The target was phosphoribosylglycinamide formyltransferase from Sphingomonadales.

Target sequence: MSSDPENLLEKVRERALALPAAAEKLSHGAPGFYVEKGKFFAYFSDDHHGCGITALLVKTSGLEEQAMLIEADPALYYRPPYLGPYGWIGLRLDQGAPDWDHVNDWLVKSWRMSAPRKLADAF

Starting minibinder sequence: SNNGWEITPAVLREVVKVVLEEAKRPLTEQEAIDNTVEVIELQGYEYDISEEELRERIRRVVRELQ

Predicted structure:
């Protein structure tokens, strides 16, 4: 079932934790993925803040990229509450079967923006 | 990426303002604190005080702005 949040979380977790120095921490009732000695690069939202959406929150290069992605595919991308003003984007996982290679590409991109430079360069 | 921002009174006030402005409905004080901490943690702002002390500082800012 593509809309089963526990199944979606497991698929996100598998990919996020495969990244170098990645770890998981519950943050405000939802799983967050961060880089040791770095920053969070992903946040799994299952109806977080009552939004009714199951999504992966990841970093973009900023508000311009965020806006372009949402304009290009508003069924897939949305501006998440509170993190949206900081350039994060919501990648919906509840719109049919997710493209897990695409999800992985986003996890890697966000991880590179969140990891210490030495670690990112070595990957 | 983290740009190394430290939580100063000015930065904290700005984050609280963003949280309050983003809300679709008035937040309780606890909700405003929780959402502000969420932003601080996920954005990777640095602080050398305890989370409990950070929450108290946020509470004071929320009260000032309301």
């Amino acid at each position: 079932m593509s809309s089963d949040p526990e199944n979606l979380l497991e698929k996100v977790r598998e990919r996020a934790l495969a990244l170098p120095a990645a770890a998981e921490k519950l943050s405000h009732g939802a799983p967050g993925f961060y880089v040791e000695k770095g920053k969070f690069f992903a946040y799994f939202s299952d109806d977080h803040h009552g939004c009714g959406i199951t999504a992966l929150l990841v970093k973009t290069s900023g508000l311009e990229e965020q806006a372009m992605l949402i304009e290009a595919d508003p069924a897939l991308y949305y501006r998440p509450p509170y993190l949206g003003p900081y350039g994060w984007i919501g990648l919906r996982l509840d719109q049919g079967a997710p493209d897990w290679d695409h999800v992985n590409d986003w996890l890697v991109k966000s991880w590179r923006m969140s990891a210490p430079r030495k670690l990112a360069d070595a990957f | 990426s983290n740009n190394g921002w430290e939580i100063t009174p000015a930065v904290l006030r700005e984050v609280v303002k963003v949280v309050l402005e983003e809300a679709k409905r008035p937040l309780t004080e606890q909700e405003a604190i929780d959402n502000t901490v969420e932003v601080i943690e996920l954005q990777g702002y640095e602080y050398d005080i305890s989370e409990e002390e950070l929450r108290e500082r946020i509470r004071r800012v929320v009260r000032e702005l309301q």

All structures and outcomes described here were computed from models of the binding interface, and none was measured.

The starting design served as the first reference. The mutation Q43S shortened Gln43 in binder helix 2, which lay against target Tyr86 and hydrogen-bonded to target Trp88. If tested, this design would be expected to fall far behind the reference. No reliable binding pose emerged, possibly because serine was too short to reach either aromatic residue.

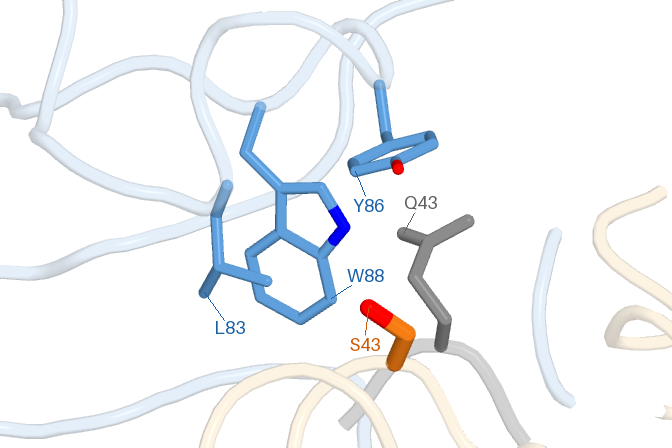
Q43S is shown with target Leu83, Tyr86 and Trp88, with the old side chain in gray, the new one in orange and target residues in blue. In every panel, a dashed line is a polar contact in that particular model; a bond that most other predictions lack is treated as absent in the text.

Q43W replaced the same glutamine, the partner of target Tyr86 and Trp88, with a large aromatic residue. The binding prediction was a heavy loss. The binder again could not be placed with confidence. Together with the serine result, this suggested that the site suited the length and amide group of glutamine.

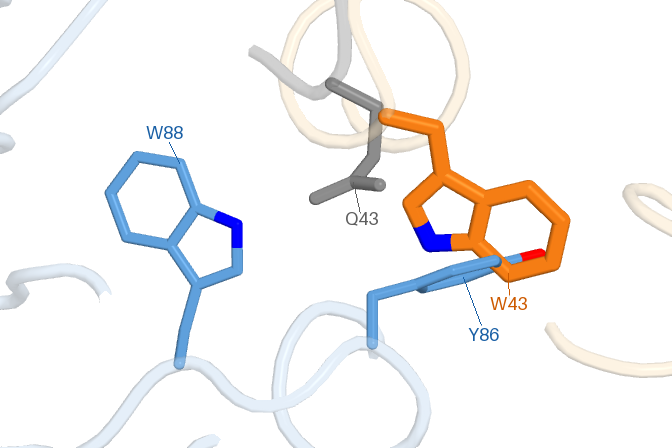
The Q43W design is laid onto the reference pose beside target Tyr86 and Trp88.

In binder helix 1, E22H changed a glutamate that formed a salt bridge with target Arg79, hydrogen-bonded to the backbone of Tyr82 and rested against Tyr82 and Pro85. The mutation was predicted to be strongly unfavorable for binding. His22 kept only the Pro85 contact, while binder Val37 left target His28 and binder Glu38 lost its hydrogen bonds to target His48 and His49. The ring probably could not reproduce the carboxylate's hold on the Tyr82 backbone.

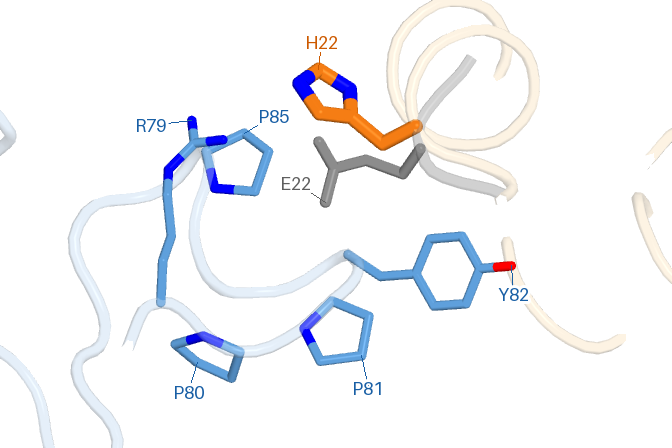
E22H is shown with target Arg79, Tyr82 and Pro85.

V39S put a small polar residue in helix 2, where binder Val39 touched target Tyr82 and Tyr86. When introduced, it impaired modelled binding. Ser39 retained only Tyr82, and the pose shifted: Tyr82 lost its contacts with binder Val19 and Glu22 and met Glu38 and Leu42 instead. The nonpolar bulk of valine likely helped seat the binder across both tyrosines.

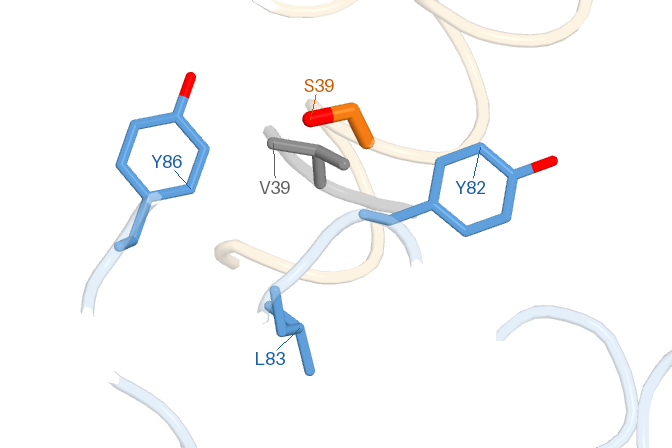
V39S is shown with target Tyr82, Leu83 and Tyr86.

E22R reversed the charge of binder Glu22, which engaged target Arg79, Tyr82 and Pro85. This design was expected to trail the reference by a wide margin. It gave no dependable pose, plausibly because a long, positive side chain would be repelled by Arg79 and could not stand in for a hydrogen-bond acceptor.

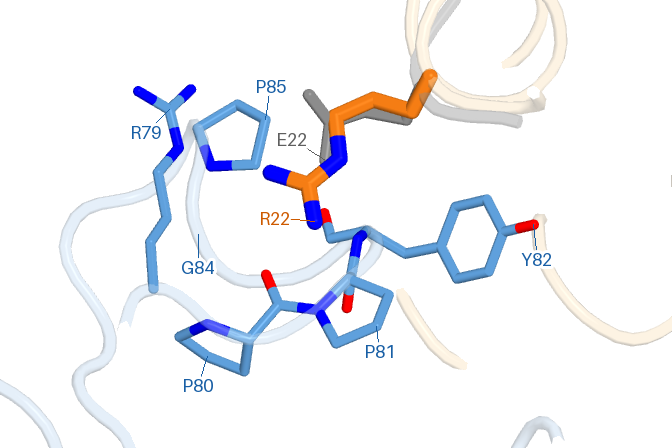
The E22R design is laid onto the reference pose near target Arg79, Tyr82 and Pro85.

L42M altered the helix 2 leucine that nestled against target Phe40, Tyr43 and Leu83. The computed result was a loss in binding. Met42 kept Tyr43 and Leu83 and added a hydrogen bond from its backbone to Tyr43, but no longer touched Phe40. Binder Gln43 gained target Leu83, and binder Val37 lost target His28. Branched leucine appeared to fill this hydrophobic patch better than flexible methionine.

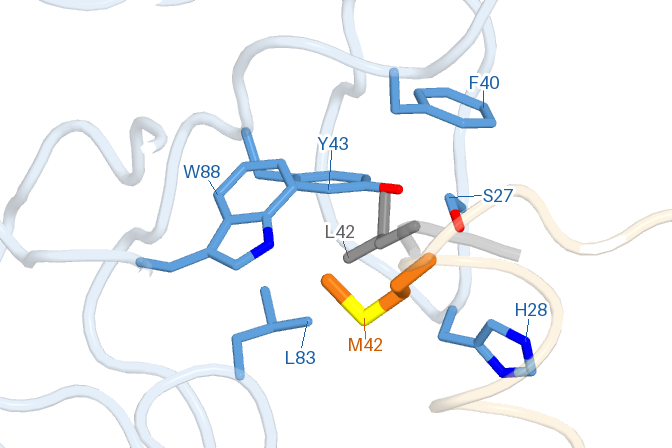
L42M is shown with target Phe40, Tyr43, Leu83 and their neighbors.

L42Q placed an amide at the same binder position, among target Phe40, Tyr43 and Leu83. It was modelled as highly unfavorable for binding. Gln42 also lost Phe40, and the adjacent binder Gln43 lost its hydrogen bond to target Trp88. The cost of burying a polar group may explain why glutamine fared worse than methionine.

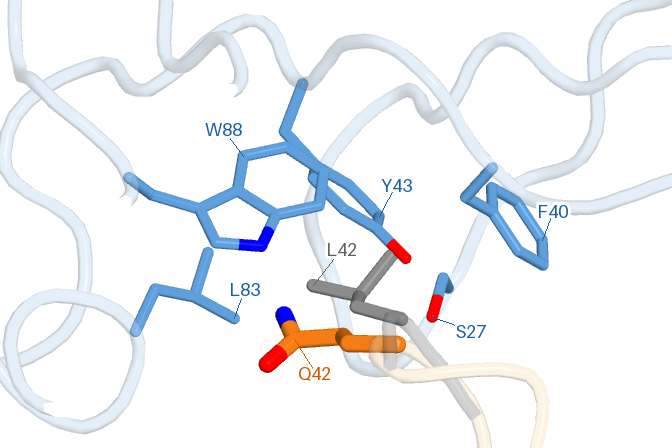
L42Q is shown with target Phe40, Tyr43, Leu83 and Trp88.

D34H changed a helix 2 aspartate that only grazed target His28. In this binder, the mutation weakened predicted binding. His34 made fuller contact with His28, so the contacts did not explain the decline.

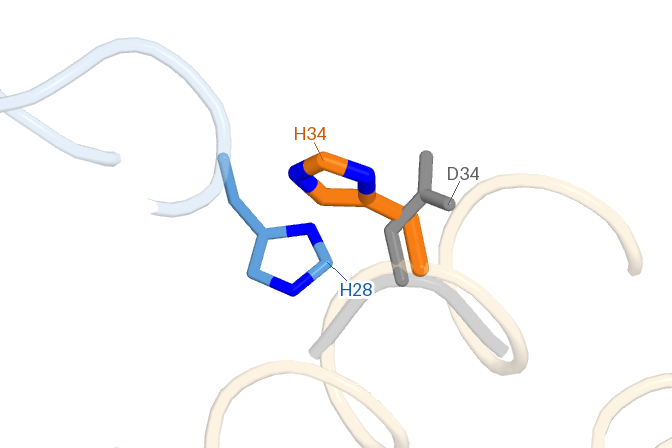
D34H is shown with target His28.

V18K introduced a charge in helix 1, where binder Val18 sat against target Pro85 and Tyr86. In a test, this design would be expected to finish well behind the reference. Its pose was uncertain. The proline and tyrosine rings presumably suited a compact nonpolar partner better than a long, charged one.

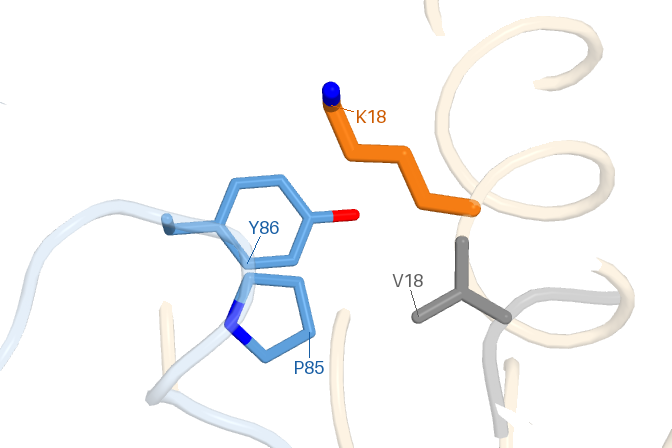
V18K is shown with target Pro85 and Tyr86.

E22D removed one methylene from binder Glu22, which paired with target Arg79 and contacted Tyr82 and Pro85. The binding prediction was a gain, and this design became the reference. Asp22 kept the hydrogen bond to the Tyr82 backbone and the packing with Tyr82 and Pro85, but lacked the salt bridge. That bridge therefore seemed dispensable, and the shorter acid may have held the loop with less conformational freedom to lose.

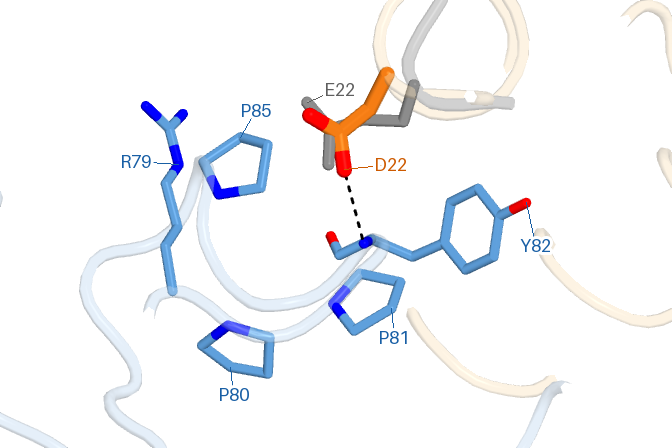
E22D is shown with target Arg79, Tyr82 and Pro85.

On the E22D background, D34N neutralized binder Asp34, which lay at the edge of contact with target His28. The mutation was computed to be very unfavorable for binding. No trustworthy pose was obtained. Both replacements at this position removed a negative charge, which may have mattered, although the marginal contact offered no explanation.

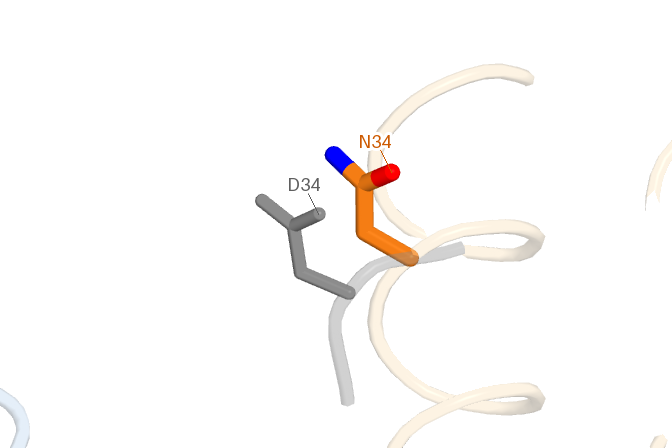
D34N is shown with no target residue near enough to be drawn.

L27F enlarged a binder loop leucine that brushed target Tyr82. Its introduction sharply impaired predicted binding. Phe27 made no consistent contact with the target. Losing so light a contact hardly accounted for the effect, and the ring may instead have disturbed the binder's own loop.

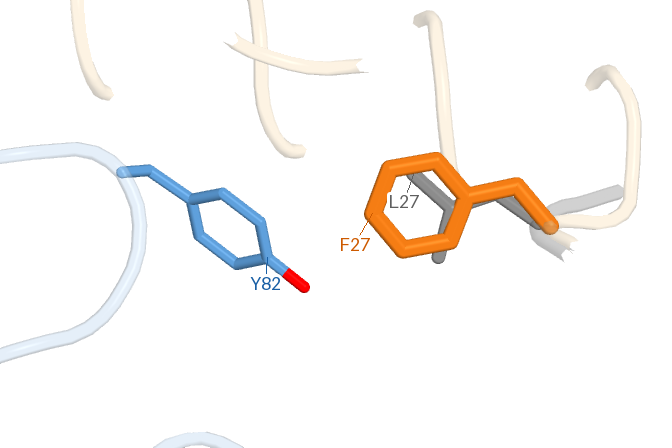
L27F is shown with target Tyr82.

N35Q lengthened the helix 2 asparagine that hydrogen-bonded to target Tyr82 and lay against it. The design was predicted to come out far behind the reference. Gln35 still touched Tyr82 but made no hydrogen bond to it. Tyr82 also lost binder Val19 and Asp22, including the bond to its backbone, and gained Glu38 and Leu42. The extra length probably displaced this tyrosine from helix 1, a pattern resembling that of V39S.

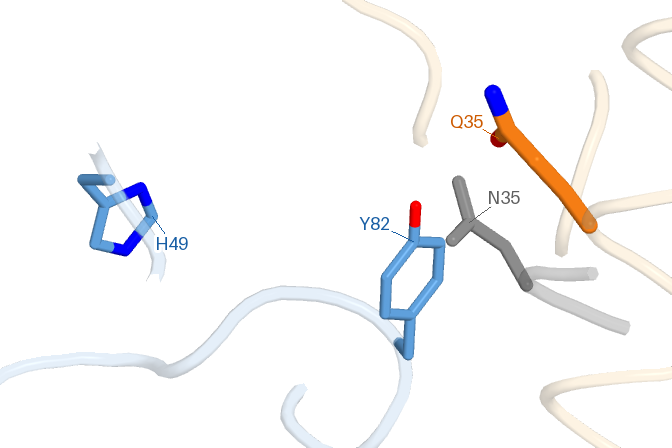
N35Q is shown with target His49 and Tyr82.

V37A trimmed a helix 2 valine that leaned on target His28. The modelled outcome was a gain in binding, and the design carrying E22D and V37A became the reference. Ala37 scarcely reached His28, while binder Leu42 gained a contact with target Trp88. Removing bulk may have let helix 2 settle more closely into the hydrophobic patch.

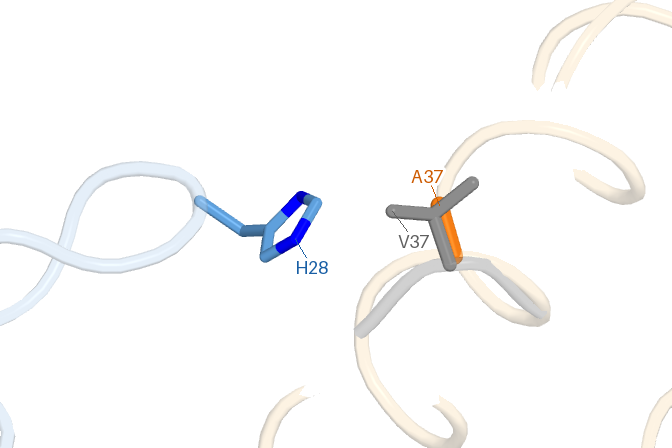
V37A is shown with target His28.

Q43W was then made on this background, again replacing the binder glutamine that met target Tyr86 and Trp88. It was predicted to be strongly unfavorable for binding. As before, no reliable pose resulted, suggesting that the two retained mutations had not made the site any more accommodating to tryptophan.

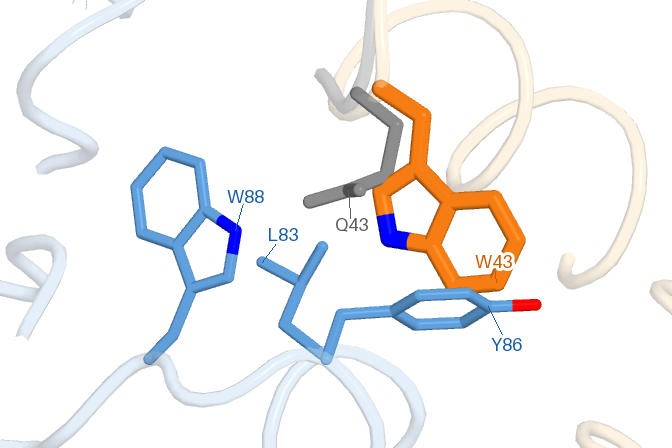
The Q43W design is laid onto the reference pose near target Leu83, Tyr86 and Trp88.

E38Y replaced the helix 2 glutamate that, in this reference, touched target His28 and Tyr43 and hydrogen-bonded to His48 and His49. When introduced, it improved predicted binding, and it joined E22D and V37A in the reference. Tyr38 gave up those hydrogen bonds but packed among target His28, Tyr43, His48, His49, Tyr82 and Leu83. Binder Asp22 also formed a salt bridge with target Arg79. The broad ring likely filled this largely aromatic recess more completely than glutamate had.

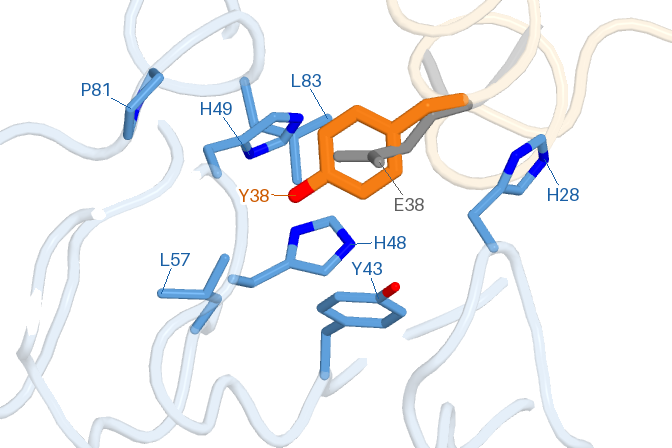
E38Y is shown with target His28, Tyr43, His48, His49 and Leu83.

N35L substituted a nonpolar residue for binder Asn35, which now hydrogen-bonded to target His49 as well as Tyr82. If tested, the design would be expected to run about level with the reference, and it was not carried forward. Leu35 lay against both residues without hydrogen bonds, and the salt bridge from binder Asp22 to target Arg79 was lost. Because leucine resembles asparagine in length and branching, shape seemed to matter more here than polarity, although N35Q had been made on a different background.

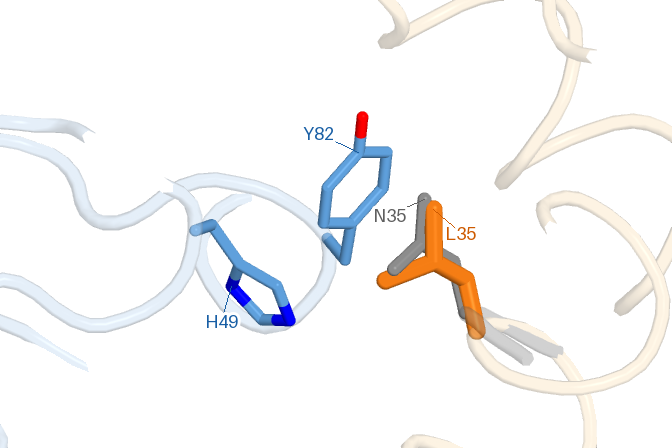
N35L is shown with target His49 and Tyr82.

V15I added a carbon to a helix 1 valine that just skimmed target Tyr86. The binding prediction was essentially unchanged, and the reference was retained. Ile15 was likewise at the limit of contact with Tyr86, consistent with a peripheral position that tolerated a conservative change.

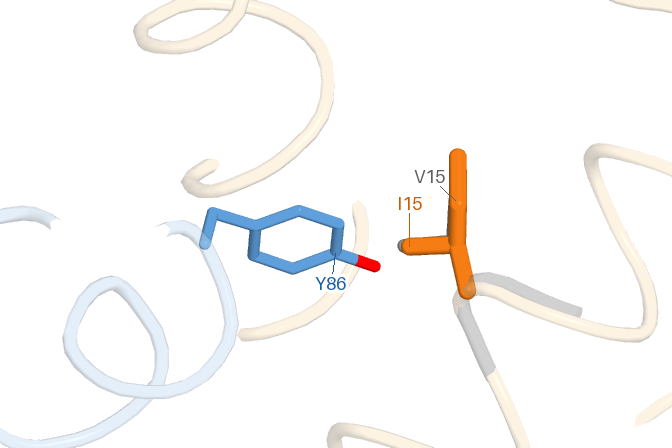
V15I is shown with target Tyr86.

The best design in the series combined E22D, V37A and E38Y. Its interface was modelled with confidence, and its predicted binding ranked far above that of the starting design.

Final minibinder sequence: SNNGWEITPAVLREVVKVVLEDAKRPLTEQEAIDNTAYVIELQGYEYDISEEELRERIRRVVRELQ

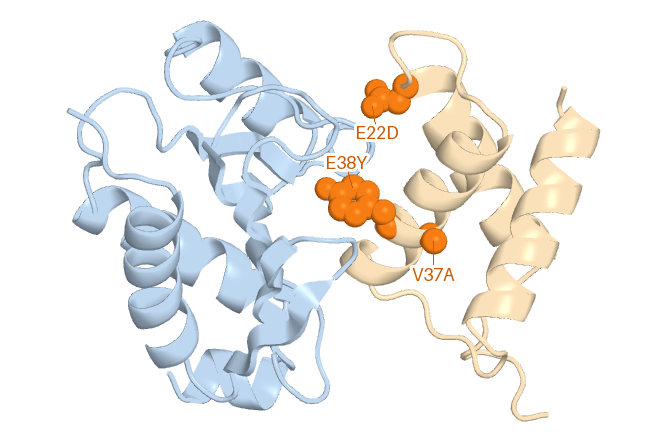
The final complex is shown with the target in pale blue, the binder in pale orange and the side chains introduced by E22D, V37A and E38Y as orange spheres.

Overall, the predictions favored a binder that held the target loop from Arg79 to Tyr86 with both helices. Binder Val18, Val19 and Val39 supplied compact nonpolar surfaces for target Tyr82, Pro85 and Tyr86. Position 22 favored an acid able to bond to the Tyr82 backbone, with aspartate ahead of glutamate. Along helix 2, the preferred residues were tyrosine at 38 for the recess lined by histidines and tyrosines, leucine at 42 for target Phe40, Tyr43, Leu83 and Trp88, and glutamine at 43 for Tyr86 and Trp88. A small alanine was preferred at 37, and either asparagine or leucine suited 35. Binder Glu41, which was never varied, added polar contacts with target Lys25, Ser27 and His28.

The predictions argued against lysine at 18, histidine or arginine at 22, the longer glutamine at 35, polar replacements at 39 and 42, methionine at 42, and much smaller or larger side chains at 43. They also favored keeping binder Leu27 and Asp34, where mutations were costly even though the original residues had little contact with the target.